Designing a minibinder for a DUF3168 protein

The target is a DUF3168 domain-containing protein from Nocardioidaceae.

Target sequence: MTAQANVDAILTVLNAALSPRKAYDLDKVPSTRPPQYVEITLARRFGANLKRSASTGIVGYRLTVAAVSQTTVSSVRTDLEECRAALEFNRLSVGPAKTTPIQFETNDDADYGSGWFAEYMTFTFAIGA

Starting binder: PKELLKRIKKEEKELKKIAGEHARIILRILEKKFKKFPSEDEAEELSEILDEIVRIFRRKASQ

Predicted starting complex, target first:
Amino acid sequence: MTAQANVDAILTVLNAALSPRKAYDLDKVPSTRPPQYVEITLARRFGANLKRSASTGIVGYRLTVAAVSQTTVSSVRTDLEECRAALEFNRLSVGPAKTTPIQFETNDDADYGSGWFAEYMTFTFAIGA
Amino acid sequence: PKELLKRIKKEEKELKKIAGEHARIILRILEKKFKKFPSEDEAEELSEILDEIVRIFRRKASQ
């Protein structure tokens, strides 16, 4: 539930920045995929960060933003740069809480084949429970 | 850790059959994260993500 609220807040920001292109939660990507879109996956961070979050009530997350296109690699890269501009260093409001400033982590290519181009970026942030 | 990579490759083949290139793209992203020699904590994070991805695609395929 709390994780879904974080996903929804992220999607609101990304869809505003990308319009008319769309960002989706992985679970919500249409079965007939658009030729160009963004999808996200949000995961809780484990280990020392998880233990510190439990003791302070702060939960750490890693966000994966994947841009996908049937047309060009440059469209994938353009979409990712727009996502980064919308997210990096921003604090998102999620109900009564705000995230820490979202930190860019890495960018890597994922696949260049089978008629699809895909690259991804990862980001980290934390938020109070 | 080597078992997680084997599992990712196994799930990629199986999910590609039921969800096509969408599953392949997502699982390739996961595989590339793993190939960067994740710490024990990162490997647990990746395993949780893999479990969720498998559940999502199997649910979508059964609809």
């Amino acid at each position: 539930m709390t994780a879904q609220a974080n996903v929804d807040a992220i999607l609101t920001v990304l869809n505003a920045a990308l319009s008319p292109r769309k960002a989706y939660d992985l679970d919500k990507v249409p079965s007939t995929r658009p030729p160009q879109y963004v999808e996200i996956t949000l995961a809780r961070r484990f280990g020392a960060n998880l233990k510190r979050s439990a003791s302070t009530g702060i939960v750490g997350y890693r966000l994966t933003v994947a841009a996908v296109s049937q047309t060009t690699v440059s469209s994938v890269r353009t979409d990712l740069e727009e996502c980064r501009a919308a997210l990096e260093f921003n604090r998102l409001s999620v109900g009564p809480a705000k995230t820490t400033p979202i930190q860019f982590e890495t960018n890597d290519d994922a696949d260049y084949g089978s008629g699809w181009f895909a690259e991804y970026m990862t980001f980290t942030f934390a938020i109070g429970a | 850790p080597k078992e997680l990579l084997k599992r990712i490759k196994k799930e990629e083949k199986e999910l590609k059959k039921i969800a096509g290139e969408h599953a392949r793209i997502i699982l390739r992203i996961l595989e590339k994260k793993f190939k960067k020699f994740p710490s024990e904590d990162e490997a647990e994070e990746l395993s949780e993500i893999l479990d969720e991805i498998v559940r999502i695609f199997r649910r979508k395929a059964s609809q």

Every structure and every effect on binding described here comes from computation rather than experiment.

What's your call on K60Q: keep, cut, or indifferent? Cut; predicted binding worsens. Lys60, on the binder's third helix, hydrogen-bonds to the backbone of target Asp27 and Val29. With glutamine there, the model cannot place the binder reliably. Lysine's reach and positive charge probably suit the backbone oxygens of this loop. The starting design remains the reference, the best so far.

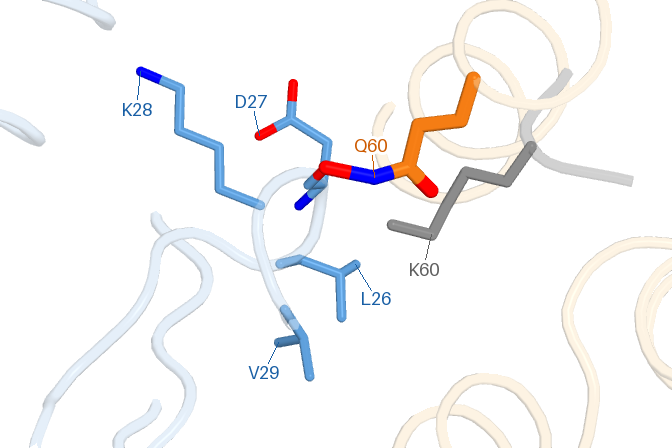
K60Q beside target Asp27 and Val29, with the old side chain in gray, the new one in orange and target residues in blue. Only one of the repeated predictions is pictured each time, with dashes for its possible hydrogen bonds; only those that persist from model to model count as bonds in the text.

Would I26R make the binder better? Probably, yes; it looks far better in the model. Ile26, on the second helix, rests against target Leu26 and Glu39. Arginine keeps the Leu26 contact while forming a salt bridge with Glu39 and a hydrogen bond to target Thr41. It likely helps by offering a polar partner to a partly polar patch. This candidate becomes the reference.

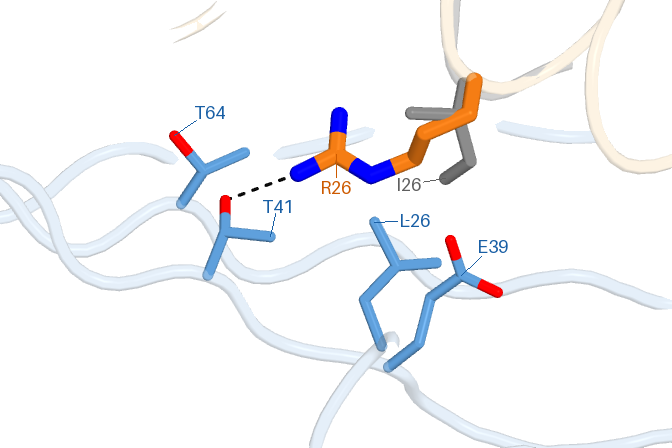
I26R with target Leu26, Glu39 and Thr41.

Do E21Q, R26K, R28A and E45D together make this binder stickier to the target? No, it is predicted to be far less sticky, and no dependable arrangement emerges. In the reference, binder Glu21 sits near the like charge of target Asp111, binder Arg28 grazes that same region, and binder Glu45 pairs with target Arg62. Lysine at binder position 26 may not reproduce arginine's bonds to target Glu39 and Thr41, but the blame cannot be assigned. All four are dropped.

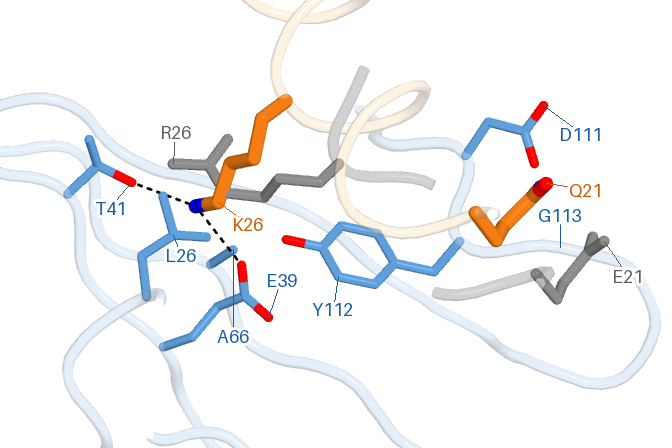
R26K and E21Q with target Glu39, Thr41 and Asp111.

Keep, cut, or indifferent on H22R? Cut; computed binding worsens sharply. His22, on the second helix, lies against target Val29 and Arg33 and hydrogen-bonds to target Glu39. Arginine leaves the binder's placement uncertain. A longer, positive side chain near target Arg33 and binder Arg26 may be hard to accommodate in this particular design.

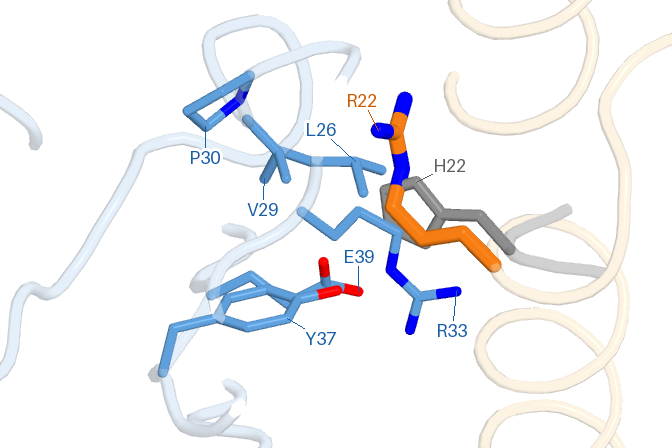
H22R with target Val29, Arg33 and Glu39.

Would E44P improve the binder? Probably not; the prediction looks worse. Both glutamate and proline at this third-helix position touch target Phe46, although binder Asp41 loses its own contact with that ring. Proline lacks the backbone NH that a helix uses for hydrogen bonding, so local distortion is a plausible cause. Glu44 stays.

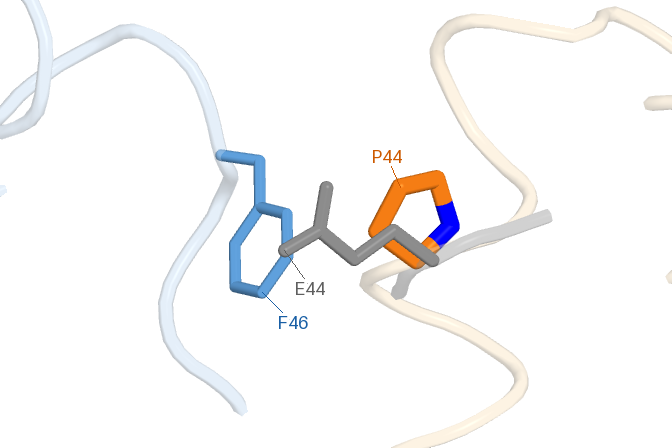
E44P beside target Phe46.

Does F57Y make the binder stickier? No, it is modelled as much less sticky. Phe57, late in the third helix, packs against target Leu26, and the tyrosine version has no trustworthy position on the target. The only addition is a hydroxyl, which may be unwelcome at this greasy contact. Phe57 stays.

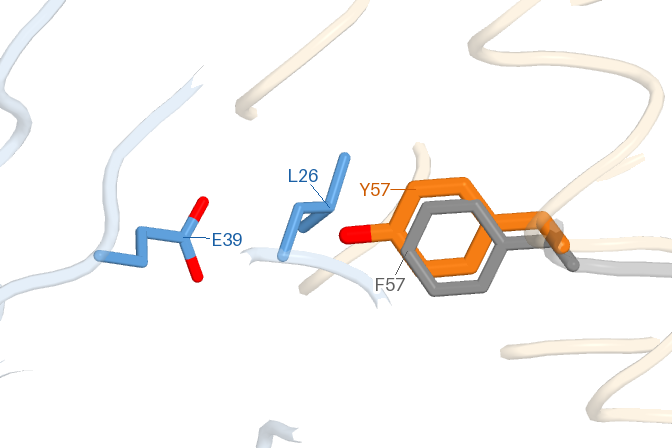
F57Y with target Leu26 and Glu39.

What's the call on I56V? Cut; binding is predicted to worsen. Isoleucine and valine at this third-helix position both touch target Leu26 and Asp27, so the contacts alone don't explain the loss. Valine is one carbon smaller and may fill the space less snugly.

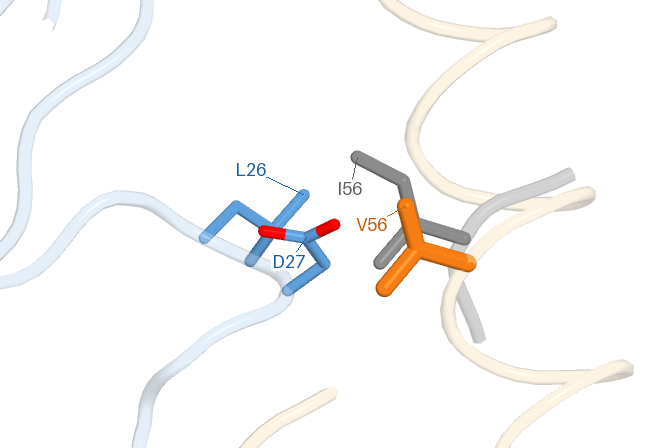
I56V against target Leu26 and Asp27.

Would E48I make a better binder? Probably not; it looks worse in the model. Glu48, midway along the third helix, lies against target Phe46, and so does isoleucine. The contacts offer no clear reason, but a more hydrophobic neighbor for an aromatic ring is no automatic gain. Glu48 stays.

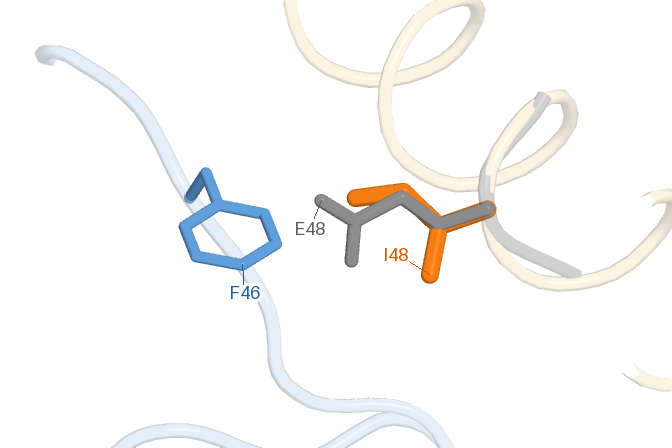
E48I next to target Phe46.

Do I25F, K33I, D41E and E52Q make the binder stickier? Yes, it is predicted to be stickier. On the second helix, Ile25 touches target Trp116, whereas Phe25 spreads across target Ala66, Val68, Ala110, Tyr112 and Ala118, a largely nonpolar surface well suited to a ring. Binder Ile33 trades lysine's contacts with target Thr64 and Tyr120 for packing against target Arg62 and Thr122.

On the third helix, Glu41 shifts from target Phe46 and Gly47 to Gly47 and Ala48, bonding to the latter's backbone, while Gln52 newly brushes target Leu42 and Ala43. Phe25 is a tempting explanation, but the credit belongs to the group, and all four enter the reference.

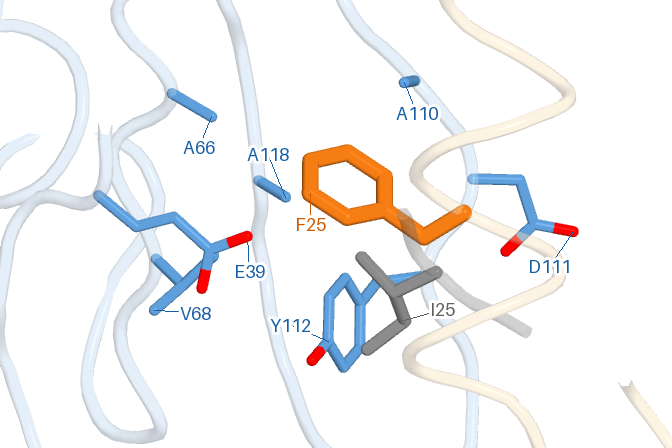
I25F among target Ala66, Val68, Ala110, Tyr112 and Ala118.

Keep, cut, or indifferent on R24K, R26D, E48R and I49V? Cut; predicted binding is far worse, with no reliable model of the complex. In the reference, binder Arg24 pairs with target Asp111, binder Glu48 touches target Phe46, and binder Ile49 touches target Ala43. The leading suspect is aspartate at binder position 26, which replaces a salt bridge to target Glu39 with a like charge, though its effect is not isolated.

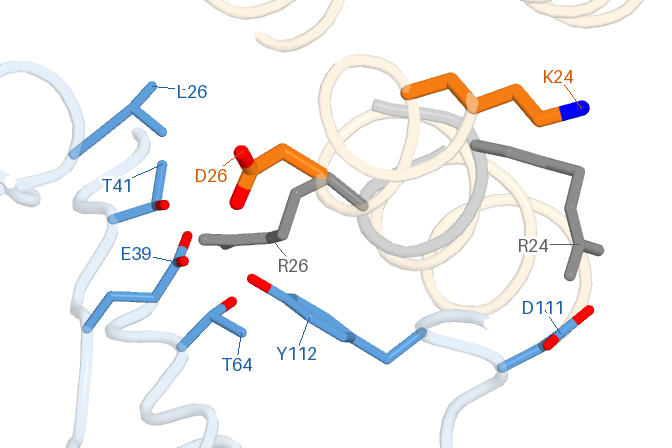
R26D and R24K with target Glu39, Thr41 and Asp111.

Would K32R make the binder better? Probably not; the prediction looks unchanged. Lys32, on the second helix, forms a salt bridge with target Asp108 and packs against target Ala110 and Tyr120. Arginine does the same and also engages the side chain and backbone of target Asp109. Either positive residue seems to serve this acidic stretch, and the reference keeps lysine.

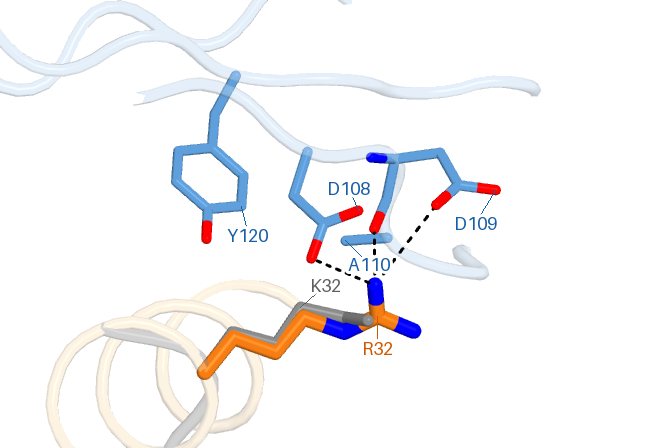
K32R with target Asp108, Asp109, Ala110 and Tyr120.

Does I49A make this binder stickier? Yes, the model has it stickier. Ile49, on the third helix, presses against target Ala43, which alanine only skims, and binder Arg24 loses its salt bridge to target Asp111. Those losses don't explain a gain. Perhaps the tiny side chain lets the helix settle more comfortably, helped by alanine's strong helical preference. Ala49 joins the reference.

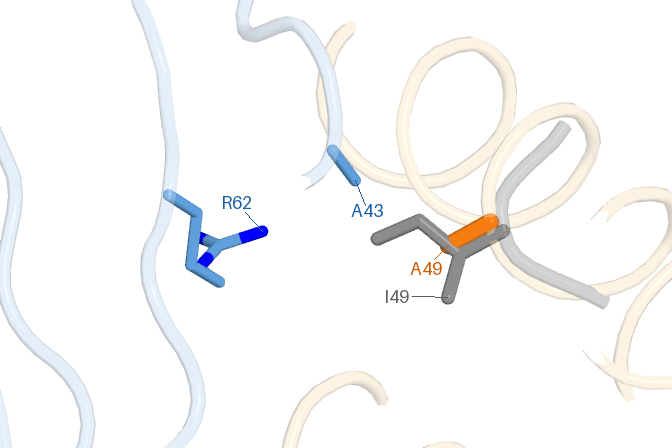
I49A near target Ala43 and Arg62.

What's your call on E42W? Cut; computed binding worsens. Glu42, early in the third helix, has a salt bridge with target Arg62, while tryptophan only leans on that arginine. Binder Ile33 also loses Arg62, and binder Glu45 loses its hydrogen bonds to the backbone of target Phe46 and Gly47. The bulky ring may be disturbing its neighbors.

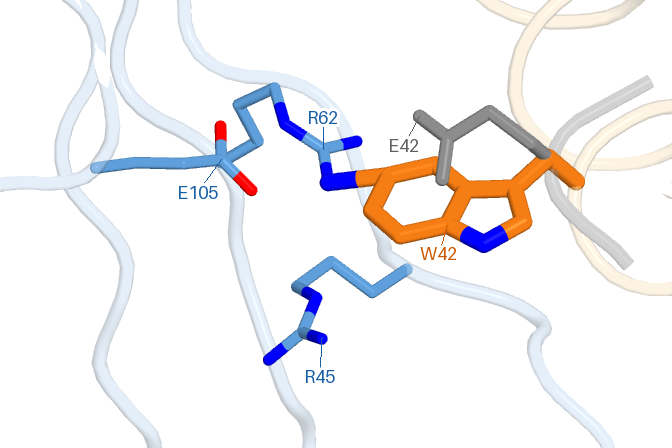
E42W with target Arg45, Arg62 and Glu105.

Would E21K, F25S, E41N and K60I improve the binder? Probably not; the computed result is worse. Binder Ser25 bonds to the backbone of target Asp111 and still touches Tyr112, but gives up the rest of phenylalanine's nonpolar patch. Binder Lys21, Asn41 and Ile60 make no lasting target contact, so the hydrogen bonds to the target loop around Asp27 disappear too. Any of these losses could contribute, and the set is discarded.

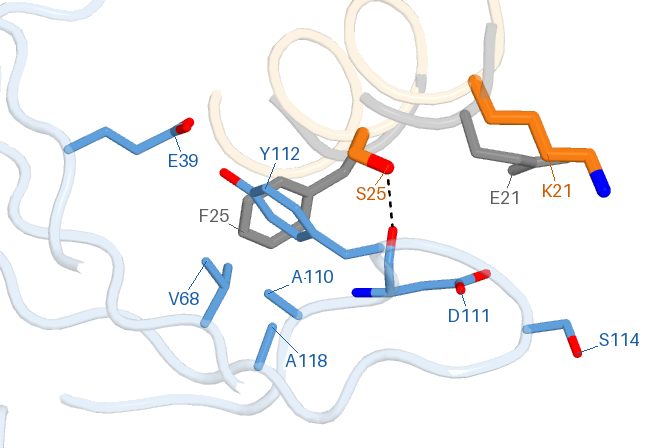
F25S and E21K with target Val68, Asp111, Tyr112 and Ala118.

Do F25L, K32S, E48D and F57Y make the binder stickier? No, it is predicted to be far less sticky. Binder Leu25 no longer reaches target Ala66 and Val68. Binder Ser32 hydrogen-bonds to target Tyr120 but loses the salt bridge to Asp108, and binder Asp48 touches target Phe46 but lacks glutamate's bridge to Arg44. Binder Tyr57 still meets target Leu26, though this substitution has already fared badly alone. With several plausible culprits, none is carried forward.

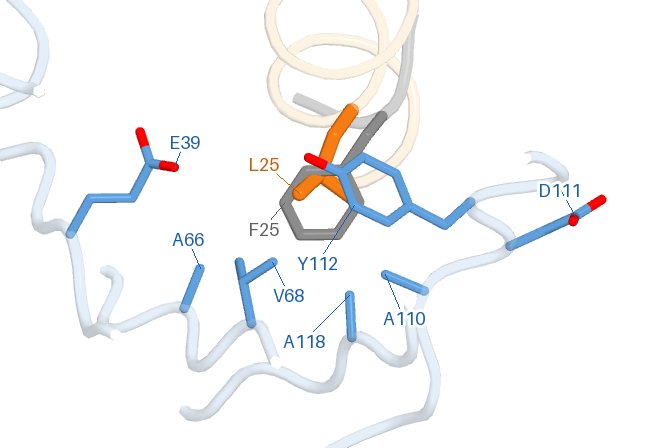
F25L with target Ala66, Val68, Ala110, Tyr112 and Ala118.

Keep, cut, or indifferent on K16V, H22R, F37Y and E42T? Keep; predicted binding improves. Binder Arg22 turns histidine's hydrogen bond with target Glu39 into a salt bridge, despite lying close to the like charge of target Arg33. Tyr37, in a binder loop, retains phenylalanine's contact with target Glu105 but not Thr106. Binder Thr42 gives up the bridge to target Arg62, and position 16, on the first helix, has no steady target contact either way.

H22R alone was strongly unfavorable in an earlier reference, so either its surroundings now suit it or the other substitutions outweigh its cost. The contacts cannot tell us which. All four go into the reference.

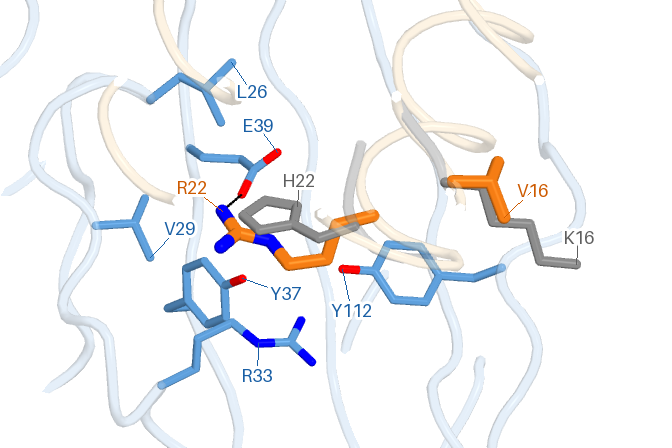
H22R and K16V, with target Arg33, Glu39 and Tyr112.

Would L46Q make the binder better? Probably not; the prediction looks far worse. Leu46, on the third helix, only grazes target Arg62, and glutamine makes no lasting contact. Yet on the second helix, Ile29 loses target Thr64 and Lys32 loses its packing against target Asp108 and Ala110. The leucine may hold the binder's helices in position, a job a polar side chain would do poorly. Leu46 stays.

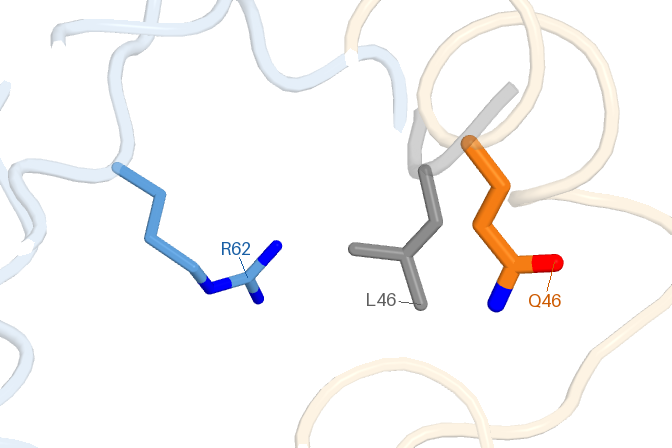
L46Q near target Arg62.

Do R26Y, I29V, E45D and R59K make this binder stickier? No, it is modelled as about equally sticky. Binder Tyr26 keeps target Leu26 and hydrogen-bonds to Glu39, but loses Thr41. Binder Val29 retains target Tyr120 while losing Thr64. Binder Asp45 keeps glutamate's backbone bonds and moves its salt bridge from target Arg62 to Arg45, and binder Lys59 pairs with target Asp27 as arginine does. Most roles survive, which may explain the tie, although gains and losses could be cancelling. The reference is unchanged.

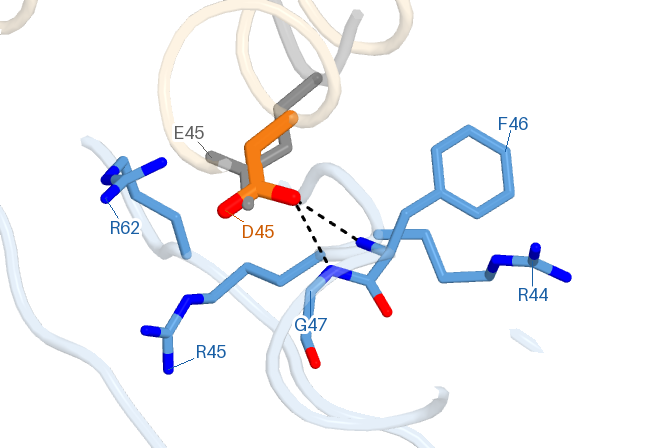
E45D with target Arg45, Phe46, Gly47 and Arg62.

What's the call on E41D? Indifferent; predicted binding is flat. Glu41, at the start of the third helix, rests on target Gly47, while the shorter aspartate lightly brushes target Phe46, Gly47 and Ala48. Side-chain length seems to matter little here, which suggests that D41E was not the main source of its group's earlier gain. Glu41 stays.

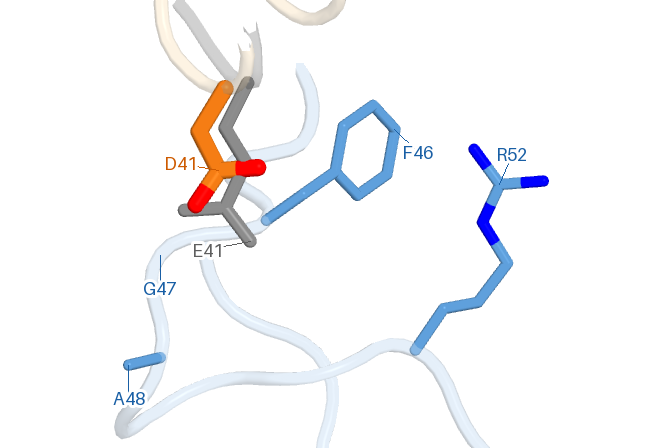
E41D beside target Phe46, Gly47 and Ala48.

The best design overall carries K16V, H22R, I25F, I26R, K33I, F37Y, D41E, E42T, I49A and E52Q. It is predicted to bind far better than the starting design, and its interface is modelled with confidence.

Final binder: PKELLKRIKKEEKELVKIAGERARFRLRILEKIFKKYPSEETAEELSEALDQIVRIFRRKASQ

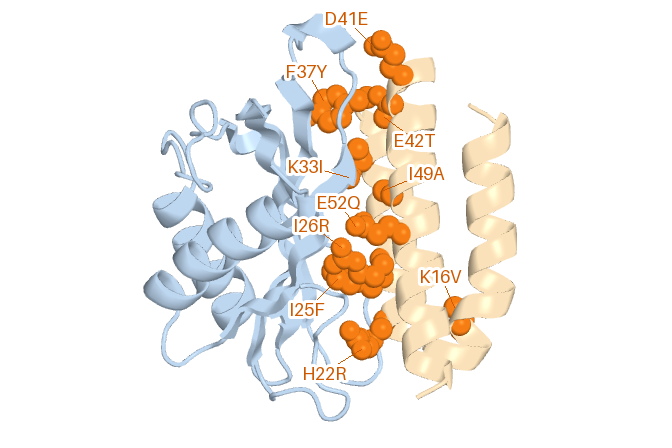
The whole final complex, with the target in pale blue, the binder in pale orange and the side chains that differ from the start as orange spheres.

So what does this target want? On the binder's second helix, the predictions favor a residue at position 26 that both packs against target Leu26 and donates a hydrogen bond to Glu39. Arginine has the clearest support, and tyrosine is tolerated within a group. They also favor phenylalanine at 25 over the nonpolar patch around target Ala66 and Ala118, although it was only tested alongside other changes. Position 32 takes either lysine or arginine against target Asp108, with hydrophobic residues at 29 and 33 packing nearby. Arginine at 22 appears to depend on its context.

On the binder's third helix, the predictions favor glutamates at 44, 45 and 48 around target Arg44, Phe46 and Arg62, a small residue at 49, and leucine at 46 as likely internal support. Position 41 accepts either acidic residue. Toward the helix's end, Ile56 and Phe57 supply packing near target Leu26, a positive residue at 59 meets target Asp27, and Lys60 bonds to that loop's backbone.

The predictions argue against binder substitutions that put tryptophan at 42, proline at 44, glutamine at 46 or 60, isoleucine at 48, valine at 56 or tyrosine at 57. On the weaker evidence of grouped substitutions, they also discourage shrinking Phe25 or placing an acid opposite target Glu39.